# Designing a Nanobody Against a DUF4258 Domain

The target is a DUF4258 domain-containing protein, and the sequence shown may be only one domain of it. The binder is a nanobody of 116 residues. Both chains are numbered sequentially from their first residue, so binder positions do not follow an antibody numbering scheme.

Target sequence: MDSPSNRSRTLSEVIPDFGFHKITIRRHAFEQMYIRRISEDDIEEIILTGKVIEQYPDDYPLPSYLICGFARARMLHVVAAFNCDAGDIIVITAYEPDDDHFVSGKTRREL

Starting binder sequence: QVQLQESGGGLVQPGGSLRLSCAASGDVFSIKLMGWYRQSPGKQRELVATITTEGITQHVYSVKGRFTISRENAKNAWYLQMNSLKPEDTGVYYCHARLLSGDRSWGQGTQVTVSS

Computed backbone of the complex, before any changes:
């Protein structure tokens, strides 16, 4: 049975009146993507279709979100902030989650 | 394999309207996200709008309130209704699909020109 009140939602469901002009990837996130072989297309996939599994409303300078989804059969986490005034999504980091640390977003294997 | 074909582009006056259509064929059951991108000369391709299989839409800020993405699952088609067109909307519009496999499929593009 799905939990009704706080089930996983996409970023567009979490942010009222969601829309954006572009996805901006910070230098640290680019470096991690290179090391982990995560492409910009993978990032866009997670942003558009992934589920928000944590929210960090006190993050500075902008609230941020942990988004979990699949791109090319890999489970990925993307941490991103949303600047509602400018319509930018800012990617802070991206990685493949460790099975030891994320049981609620668990998948049995990489595809 | 999913193949996409756009139609509906053309030349229109500022303030006018166009409706773009995208027809999908092939392994259409593998589509998880449908959308539209556009590219103006000398610029990078940019997202315009997406729609999920559940019907959740999003539109970039520059088109919110003017463009509406919709879908017709029985025909494996989705549409972009473009109202109140501006010269800055000029560009090549591509329909786009993200597949369950993680692959992406693109149409060949349709030109939209909004003359000032």
């Amino acid at each position: 049975m799905d939990s009704p009140s706080n089930r996983s939602r996409t970023l567009s469901e979490v942010i009222p009146d969601f829309g954006f002009h572009k996805i901006t990837i910070r230098r640290h996130a680019f470096e991690q993507m290179y090391i982990r072989r995560i492409s910009e297309d993978d990032i866009e996939e997670i942003i558009l279709t992934g589920k928000v599994i944590e929210q960090y409303p006190d993050d500075y300078p902008l609230p941020s979100y942990l988004i979990c989804g699949f791109a090319r059969a890999r489970m990925l986490h993307v941490v991103a902030a949303f600047n509602c005034d400018a319509g930018d999504i800012i990617v802070i980091t991206a990685y493949e989650p460790d099975d030891d640390h994320f049981v609620s977003g668990k998948t049995r294997r990489e595809l | 394999q999913v193949q996409l074909q756009e139609s509906g582009g053309g030349l229109v006056q500022p303030g006018g309207s166009l409706r773009l259509s995208c027809a999908a064929s092939g392994d259409v059951f593998s589509i998880k996200l449908m959308g539209w991108y556009r590219q103006s000369p000398g610029k990078q391709r940019e997202l315009v709008a997406t729609i999920t299989t559940e019907g959740i839409t999003q539109h970039v800020y520059s088109v919110k309130g003017r463009f509406t993405i919709s879908r017709e699952n029985a025909k494996n088609a989705w549409y972009l209704q473009m109202n109140s067109l501006k010269p800055e909307d000029t560009g090549v519009y591509y329909c786009h699909a993200r597949l369950l496999s993680g692959d992406r499929s693109w149409g060949q593009g349709t030109q939209v020109t909004v003359s000032s």

The site combines two kinds of surface. Helical residues Asp41, Glu44 and Glu45 make one side acidic, with Leu48 and Thr49 close by. Loop and strand residues, including Phe18, Phe20 and Phe70, add a greasy, aromatic side, and Arg72 supplies a positive charge. In the starting design, the binder's Lys32, Arg98 and Arg104 pair with the acids, Leu33 and Thr50 lie against Leu48, and Gln58, Leu47, Val60 and Tyr61 cover the loop around Phe18 and Phe20. Lys64 pairs with Asp17.

Every structure and every effect on binding described here is computed; none has been measured in a laboratory.

## 1. L33T and R104T

This variant changes two binder loops. Leu33, in CDR1, lies against target residues Leu48 and Thr49; Arg104, in CDR3, forms salt bridges with Asp41 and Glu44. Together the replacements are expected to reduce affinity, and the starting design remains the best design so far. Neither new threonine is placed reliably by the model. A likely reason is that threonine is neutral and cannot replace arginine's charge pairing, though the pair leaves each share unknown.

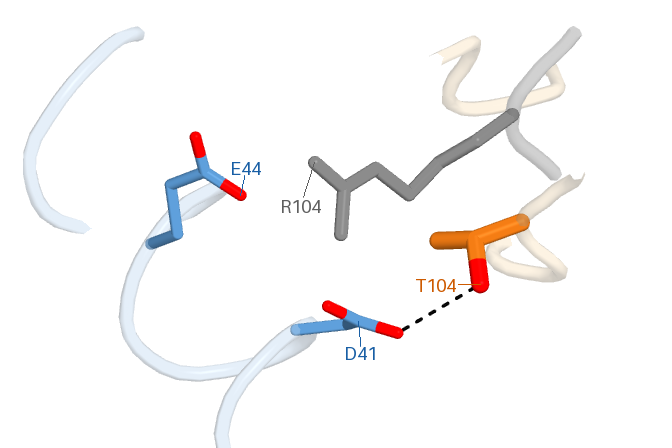
Close-up of R104T with target residues Asp41 and Glu44; the old side chain is gray, the new one orange and the target blue. Here and below, any dashes link polar atoms that lie close in one sampled model; only those that persist from model to model count as bonds in the text.

## 2. T50V and G102A

Thr50, in CDR2, rests on the target's Leu48, while Gly102, in CDR3, makes only slight contact with Arg72. Changing both is predicted to reduce affinity, so neither replacement is kept. The positions of Val50 and Ala102 are uncertain. Valine is close to threonine in size and suits a leucine neighbor, so the contacts do not explain the loss.

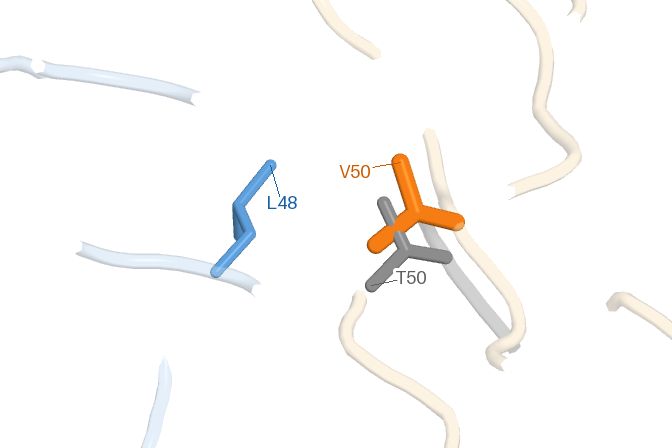
Close-up of T50V with target residue Leu48.

## 3. D103L

Asp103, in CDR3, has no lasting contact with the target, and here a hydrophobic leucine takes its place. Affinity is expected to stay about the same, and the best design so far is left unchanged. Leu103 finds no steady partner either, although the binder's Ile56 now lies against target Glu13. With no contact at position 103 before or after, a small effect is unsurprising.

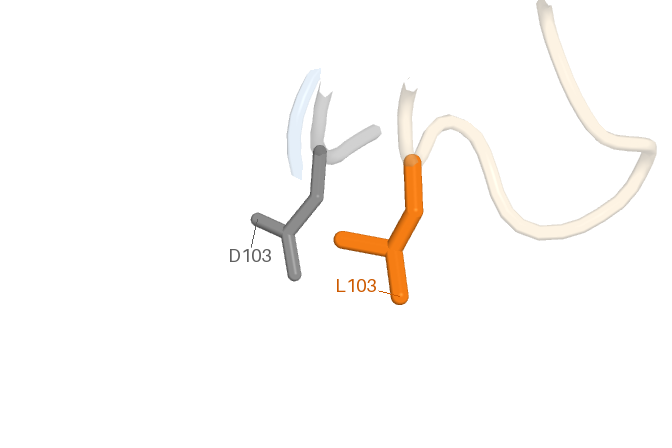
Close-up of D103L, with no target residue near enough to be drawn.

## 4. L33K and I56F

Leu33 again faces target residues Leu48 and Thr49, and Ile56, in CDR2, lightly touches Ser12 and Glu13. The combined replacements are expected to reduce affinity, and they are set aside. Neither Lys33 nor Phe56 settles into a dependable position. Lysine probably pays a cost for placing its charge beside Leu48, but the larger Phe56 could contribute too.

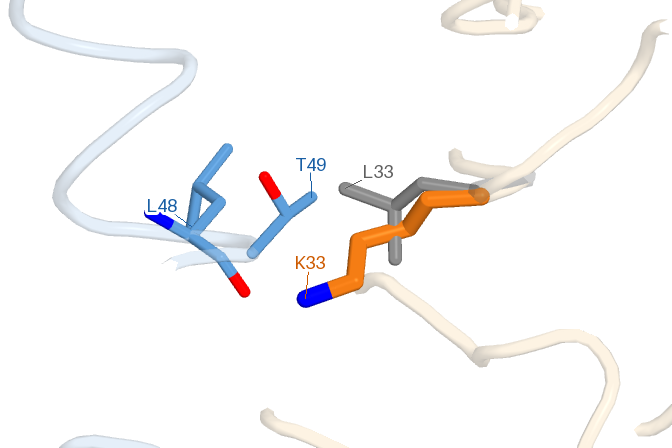
Close-up of L33K, laid onto the earlier design's pose, with target residues Leu48 and Thr49.

## 5. I56L and S101D

Ile56 sits lightly against target residues Ser12 and Glu13, and Ser101, in CDR3, grazes Arg72. A reduction in affinity is predicted for this pair, so the best design so far keeps both original residues. Leu56 and Asp101 have no trustworthy placement. Leucine resembles isoleucine, and aspartate could in principle attract Arg72, so the contacts offer no clear reason.

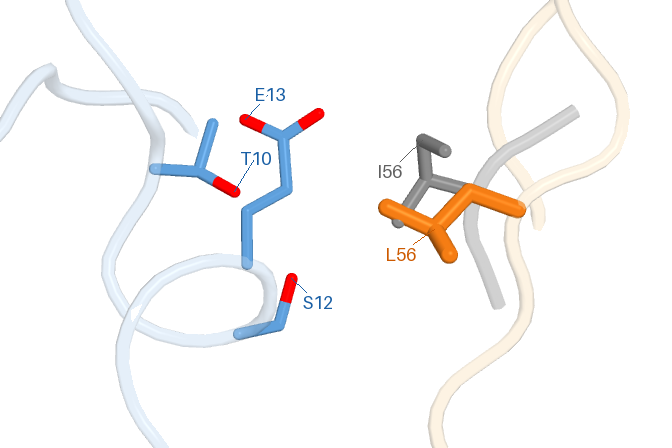
Close-up of I56L with target residues Thr10, Ser12 and Glu13.

## 6. G102F

Gly102 has no side chain beyond a hydrogen and makes only minor contact with the target's Arg72. Phenylalanine in its place is expected to reduce affinity, and glycine stays. The model cannot position Phe102 with confidence. As this is a single replacement, the loss belongs to it, and the large aromatic ring is probably too bulky for the space glycine occupied.

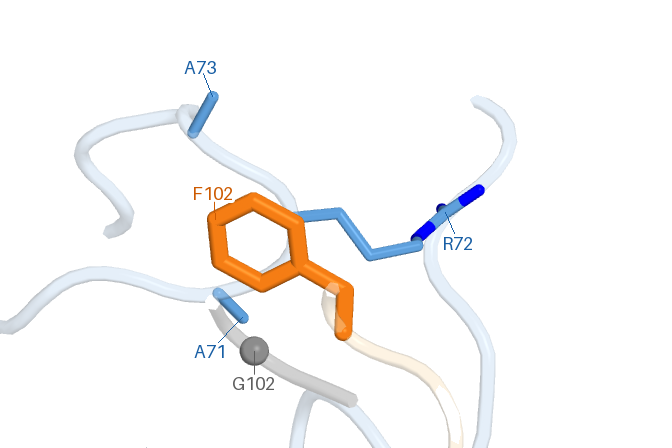
Close-up of G102F with target residues Ala71, Arg72 and Ala73.

## 7. R98P and G102S

Arg98, in CDR3, lies against target residues Glu44 and Glu45 and forms salt bridges with both. Gly102 lightly meets Arg72. With both replaced, the variant is expected to bind less tightly, and nothing is carried forward. Pro98 and Ser102 are poorly defined. Proline has no polar side chain to offer the two glutamates, which may account for part of the loss.

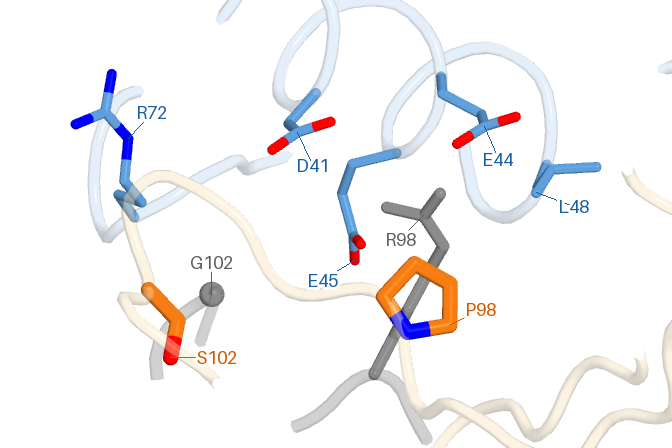
Close-up of R98P and G102S, laid onto the earlier design's pose, with target residues Asp41, Glu44, Glu45, Leu48 and Arg72.

## 8. Q58W and R98H

Gln58, in CDR2, lies against the target's Phe18, while Arg98 holds Glu44 and Glu45 through salt bridges. This combination is also predicted to reduce affinity, leaving the best design so far as it was. Neither Trp58 nor His98 has a clear position. Tryptophan might seem a natural partner for phenylalanine, but the paired edits cannot show whether it helps or harms here.

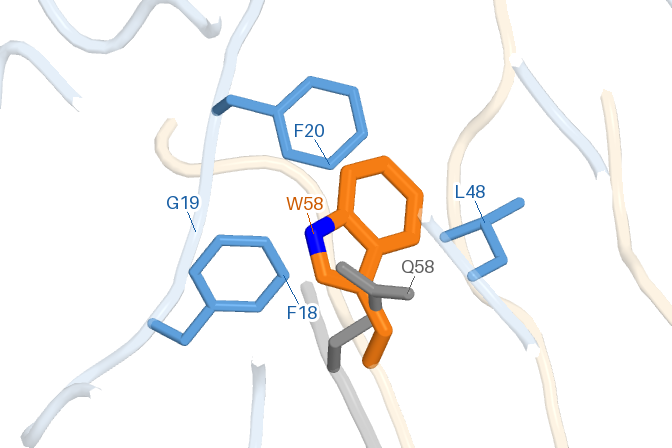
Close-up of Q58W with target residues Phe18, Gly19, Phe20 and Leu48.

## 9. Q58K

Gln58 is tested alone, exchanging its neutral contact with target Phe18 for a lysine. Affinity is expected to fall, and glutamine remains. Lys58 has no well-defined placement. A full positive charge is a poor match for a greasy aromatic neighbor, which is the likely reason.

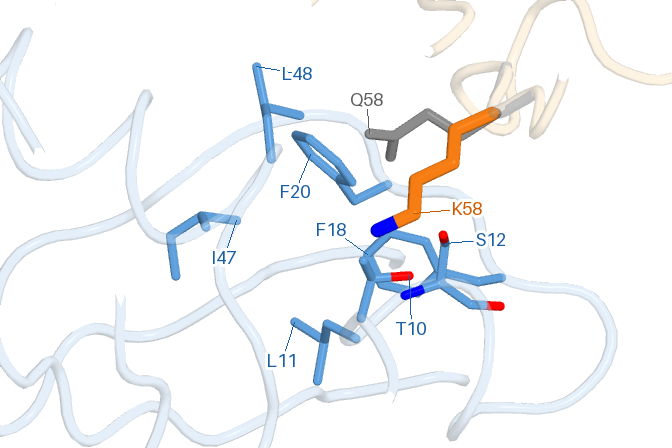
Close-up of Q58K, laid onto the earlier design's pose, with target residues Thr10, Leu11, Ser12, Phe18, Phe20, Ile47 and Leu48.

## 10. R98K

This replacement keeps the positive charge at position 98, where arginine pairs with target residues Glu44 and Glu45. Even so, it is expected to reduce affinity, and Arg98 stays. The model leaves Lys98 without a reliable position. Charge alone evidently does not satisfy this position in the predictions, and the contacts do not show what is missing.

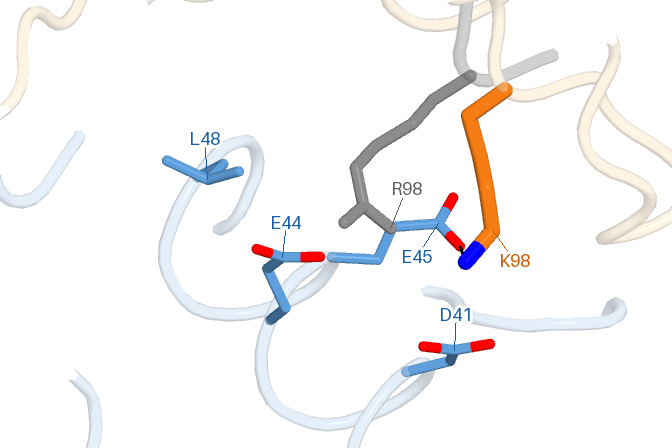
Close-up of R98K with target residues Asp41, Glu44, Glu45 and Leu48.

## 11. S101T and R104D

Ser101 touches the target's Arg72 only lightly; Arg104 forms salt bridges with Asp41 and Glu44. The two replacements together are predicted to weaken binding, and both are dropped. Thr101 and Asp104 are not placed with confidence. Aspartate puts a negative charge where the target is already acidic, so repulsion is a plausible cause.

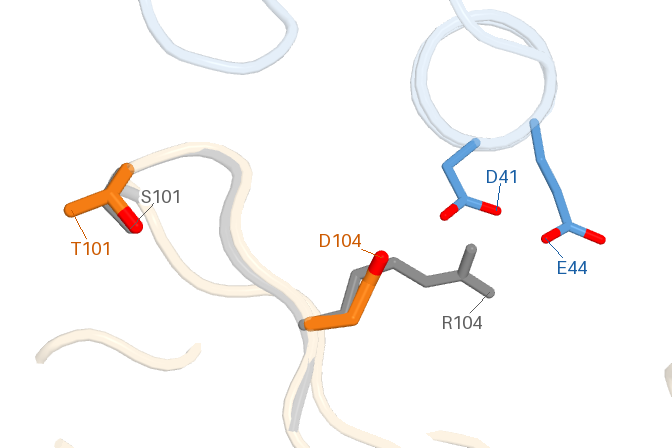
Close-up of R104D and S101T, laid onto the earlier design's pose, with target residues Asp41 and Glu44.

## 12. S101R and R104L

Here an arginine replaces Ser101, beside target Arg72, and a leucine replaces Arg104, the partner of Asp41 and Glu44. The variant is expected to reduce affinity, so the best design so far stands. Neither new side chain is confidently located. Leucine cannot form a salt bridge with the acids, which probably matters, though Arg101 may also suffer from its like-charged neighbor.

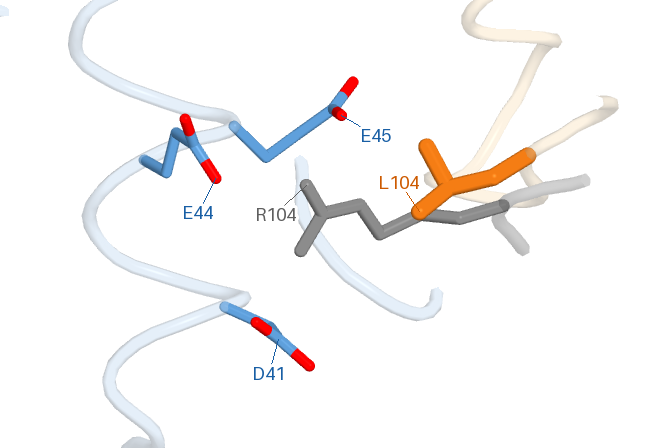
Close-up of R104L with target residues Asp41, Glu44 and Glu45.

## 13. G102A and R104Y

Gly102 makes its slight contact with target Arg72, and Arg104 its salt bridges with Asp41 and Glu44. Replacing both is expected to reduce affinity, and neither change is retained. Ala102 and Tyr104 lack dependable positions. Tyrosine can be polar but carries no positive charge, so the lost pairing is again a reasonable, unisolated explanation.

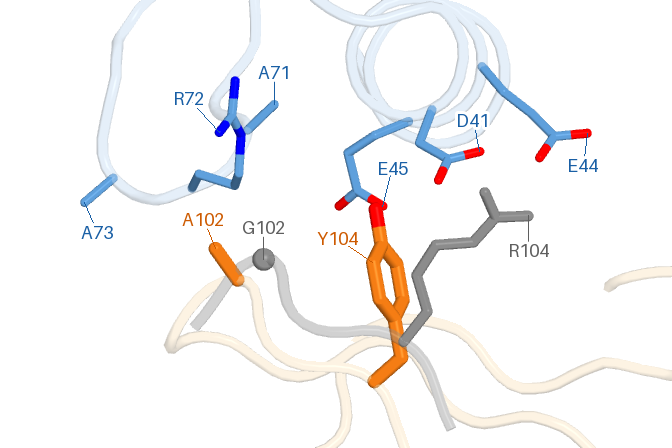
Close-up of R104Y and G102A with target residues Asp41, Glu44, Glu45, Ala71, Arg72 and Ala73.

## 14. R98S and D103L

Arg98 forms salt bridges with target residues Glu44 and Glu45, while Asp103 has no steady contact. This variant is expected to enhance affinity and becomes the best design so far, carrying both replacements forward. Ser98 hydrogen-bonds to Glu45, and Leu103 lies against Arg72. Elsewhere, Lys32 gains a hydrogen bond to Thr49, and the backbones of Ser101 and Gly102 bond to those of Ala73 and Arg72. Swapping an acid for leucine did little alone, so the gain may need Ser98 or the pair; a small polar residue may suit Glu45 here.

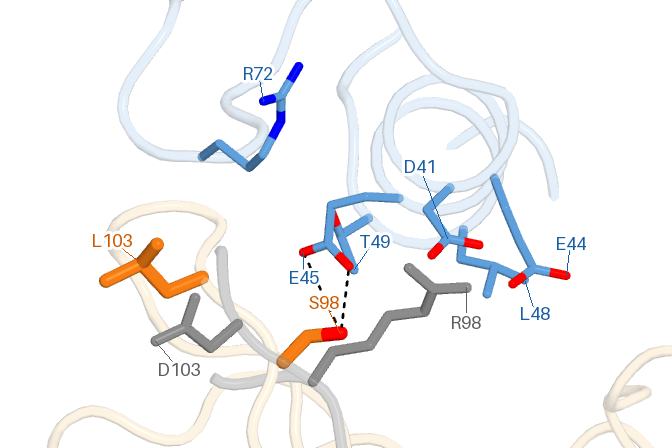
Close-up of R98S and D103L with target residues Asp41, Glu44, Glu45, Leu48, Thr49 and Arg72.

## 15. K32Y and L33M

Lys32, in CDR1, now forms a salt bridge with target Glu45 and both hydrogen-bonds to and lies against Thr49. Its neighbor Leu33 covers Leu48 and Thr49. Changing both is expected to reduce affinity greatly, and the best design so far keeps Lys32 and Leu33. Tyr32 and Met33 are not reliably placed. Tyrosine's bulky ring may fit poorly beside Thr49, but the two effects cannot be separated.

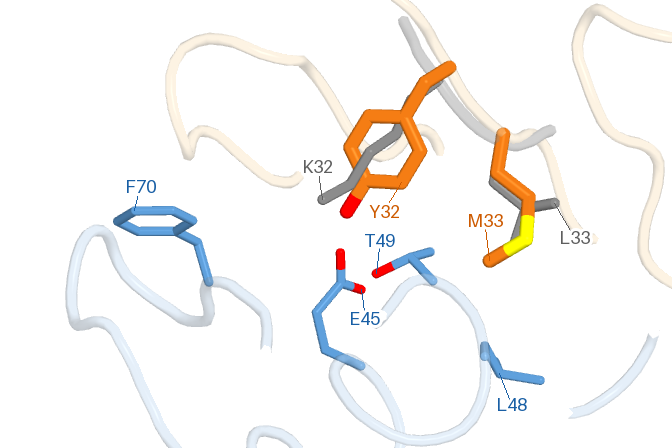
Close-up of K32Y and L33M, laid onto the earlier design's pose, with target residues Glu45, Leu48, Thr49 and Phe70.

## 16. K32Q

Lys32 is now replaced alone, putting its salt bridge with target Glu45 and its contacts with Thr49 at stake. The neutral glutamine is expected to enhance affinity, and Gln32 joins the best design so far. It keeps the packing against Thr49 but loses the salt bridge and the hydrogen bond. The contacts therefore do not explain the gain; an uncharged polar side chain may simply be less costly to bury.

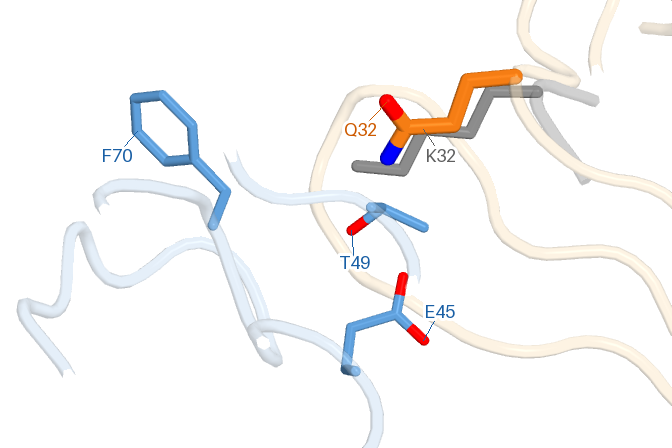
Close-up of K32Q with target residues Glu45, Thr49 and Phe70.

## 17. Q58T and S101T

In the current design, Gln58 lies against target residues Ser12, Phe18 and Phe20, and the backbone of Ser101 hydrogen-bonds to that of Ala73. Making both positions threonine is expected to enhance affinity, and both replacements are kept. Thr58 still covers Phe18 and Phe20, and Thr101 preserves the backbone bond. Ile56 now meets Ser12, and Lys64 hydrogen-bonds to the backbone of Asp17. Threonine's smaller, less polar side chain may suit the phenylalanines better, though the pair does not isolate that effect.

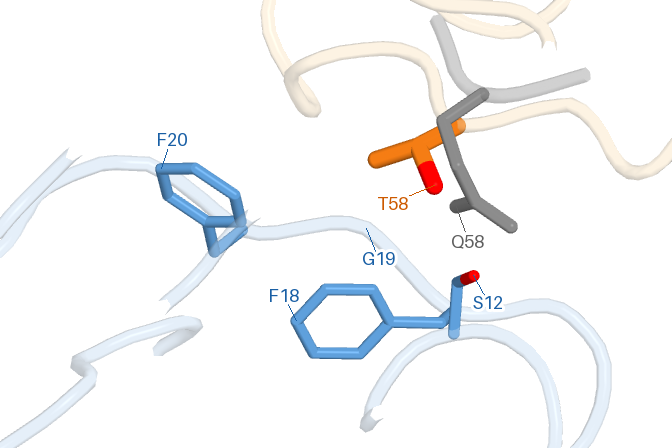
Close-up of Q58T with target residues Ser12, Phe18, Gly19 and Phe20.

## The final design

The last variant is the overall best. It carries K32Q, Q58T, R98S, S101T and D103L, and its predicted affinity is far better than that of the starting design. Confidence in the modelled interface is moderate.

Final binder sequence: QVQLQESGGGLVQPGGSLRLSCAASGDVFSIQLMGWYRQSPGKQRELVATITTEGITTHVYSVKGRFTISRENAKNAWYLQMNSLKPEDTGVYYCHASLLTGLRSWGQGTQVTVSS

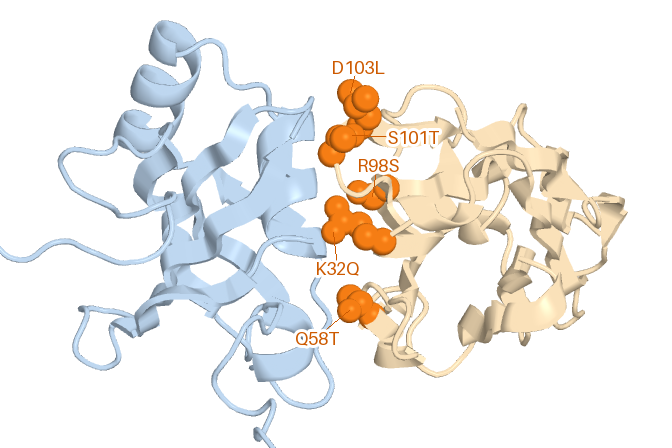
The whole final complex, with the target pale blue, the binder pale orange and the side chains that differ from the start shown as orange spheres.

## What this target wants from a binder

The predictions favor a binder that matches each part of the site separately. Against Leu48 and Thr49, they favor leucine at position 33; threonine, lysine and methionine there all appear in weaker variants, though always with a second change. Beside Thr49, neutral, polar Gln32 is preferred to lysine.

Facing the acidic helix, Arg104 is worth keeping. In the final model it pairs with Glu44 and Glu45, and every variant that replaces it is predicted to be worse, although each also changes another residue. More positive charge is not always better: at position 98, lysine loses to arginine, while serine appears in a better design alongside Leu103.

Near Phe18 and Phe20, compact Thr58 is favored and charged Lys58 is not; tryptophan remains unresolved. Gly102 is best left alone, since phenylalanine is unfavorable by itself and alanine and serine appear only in weaker pairs. Tyr61 and Lys64, never varied, anchor the loop side through contacts that include Phe20 and Asp17. Finally, the binder's Glu54 lies close to the target's Glu13, a like-charge pairing that remains untested.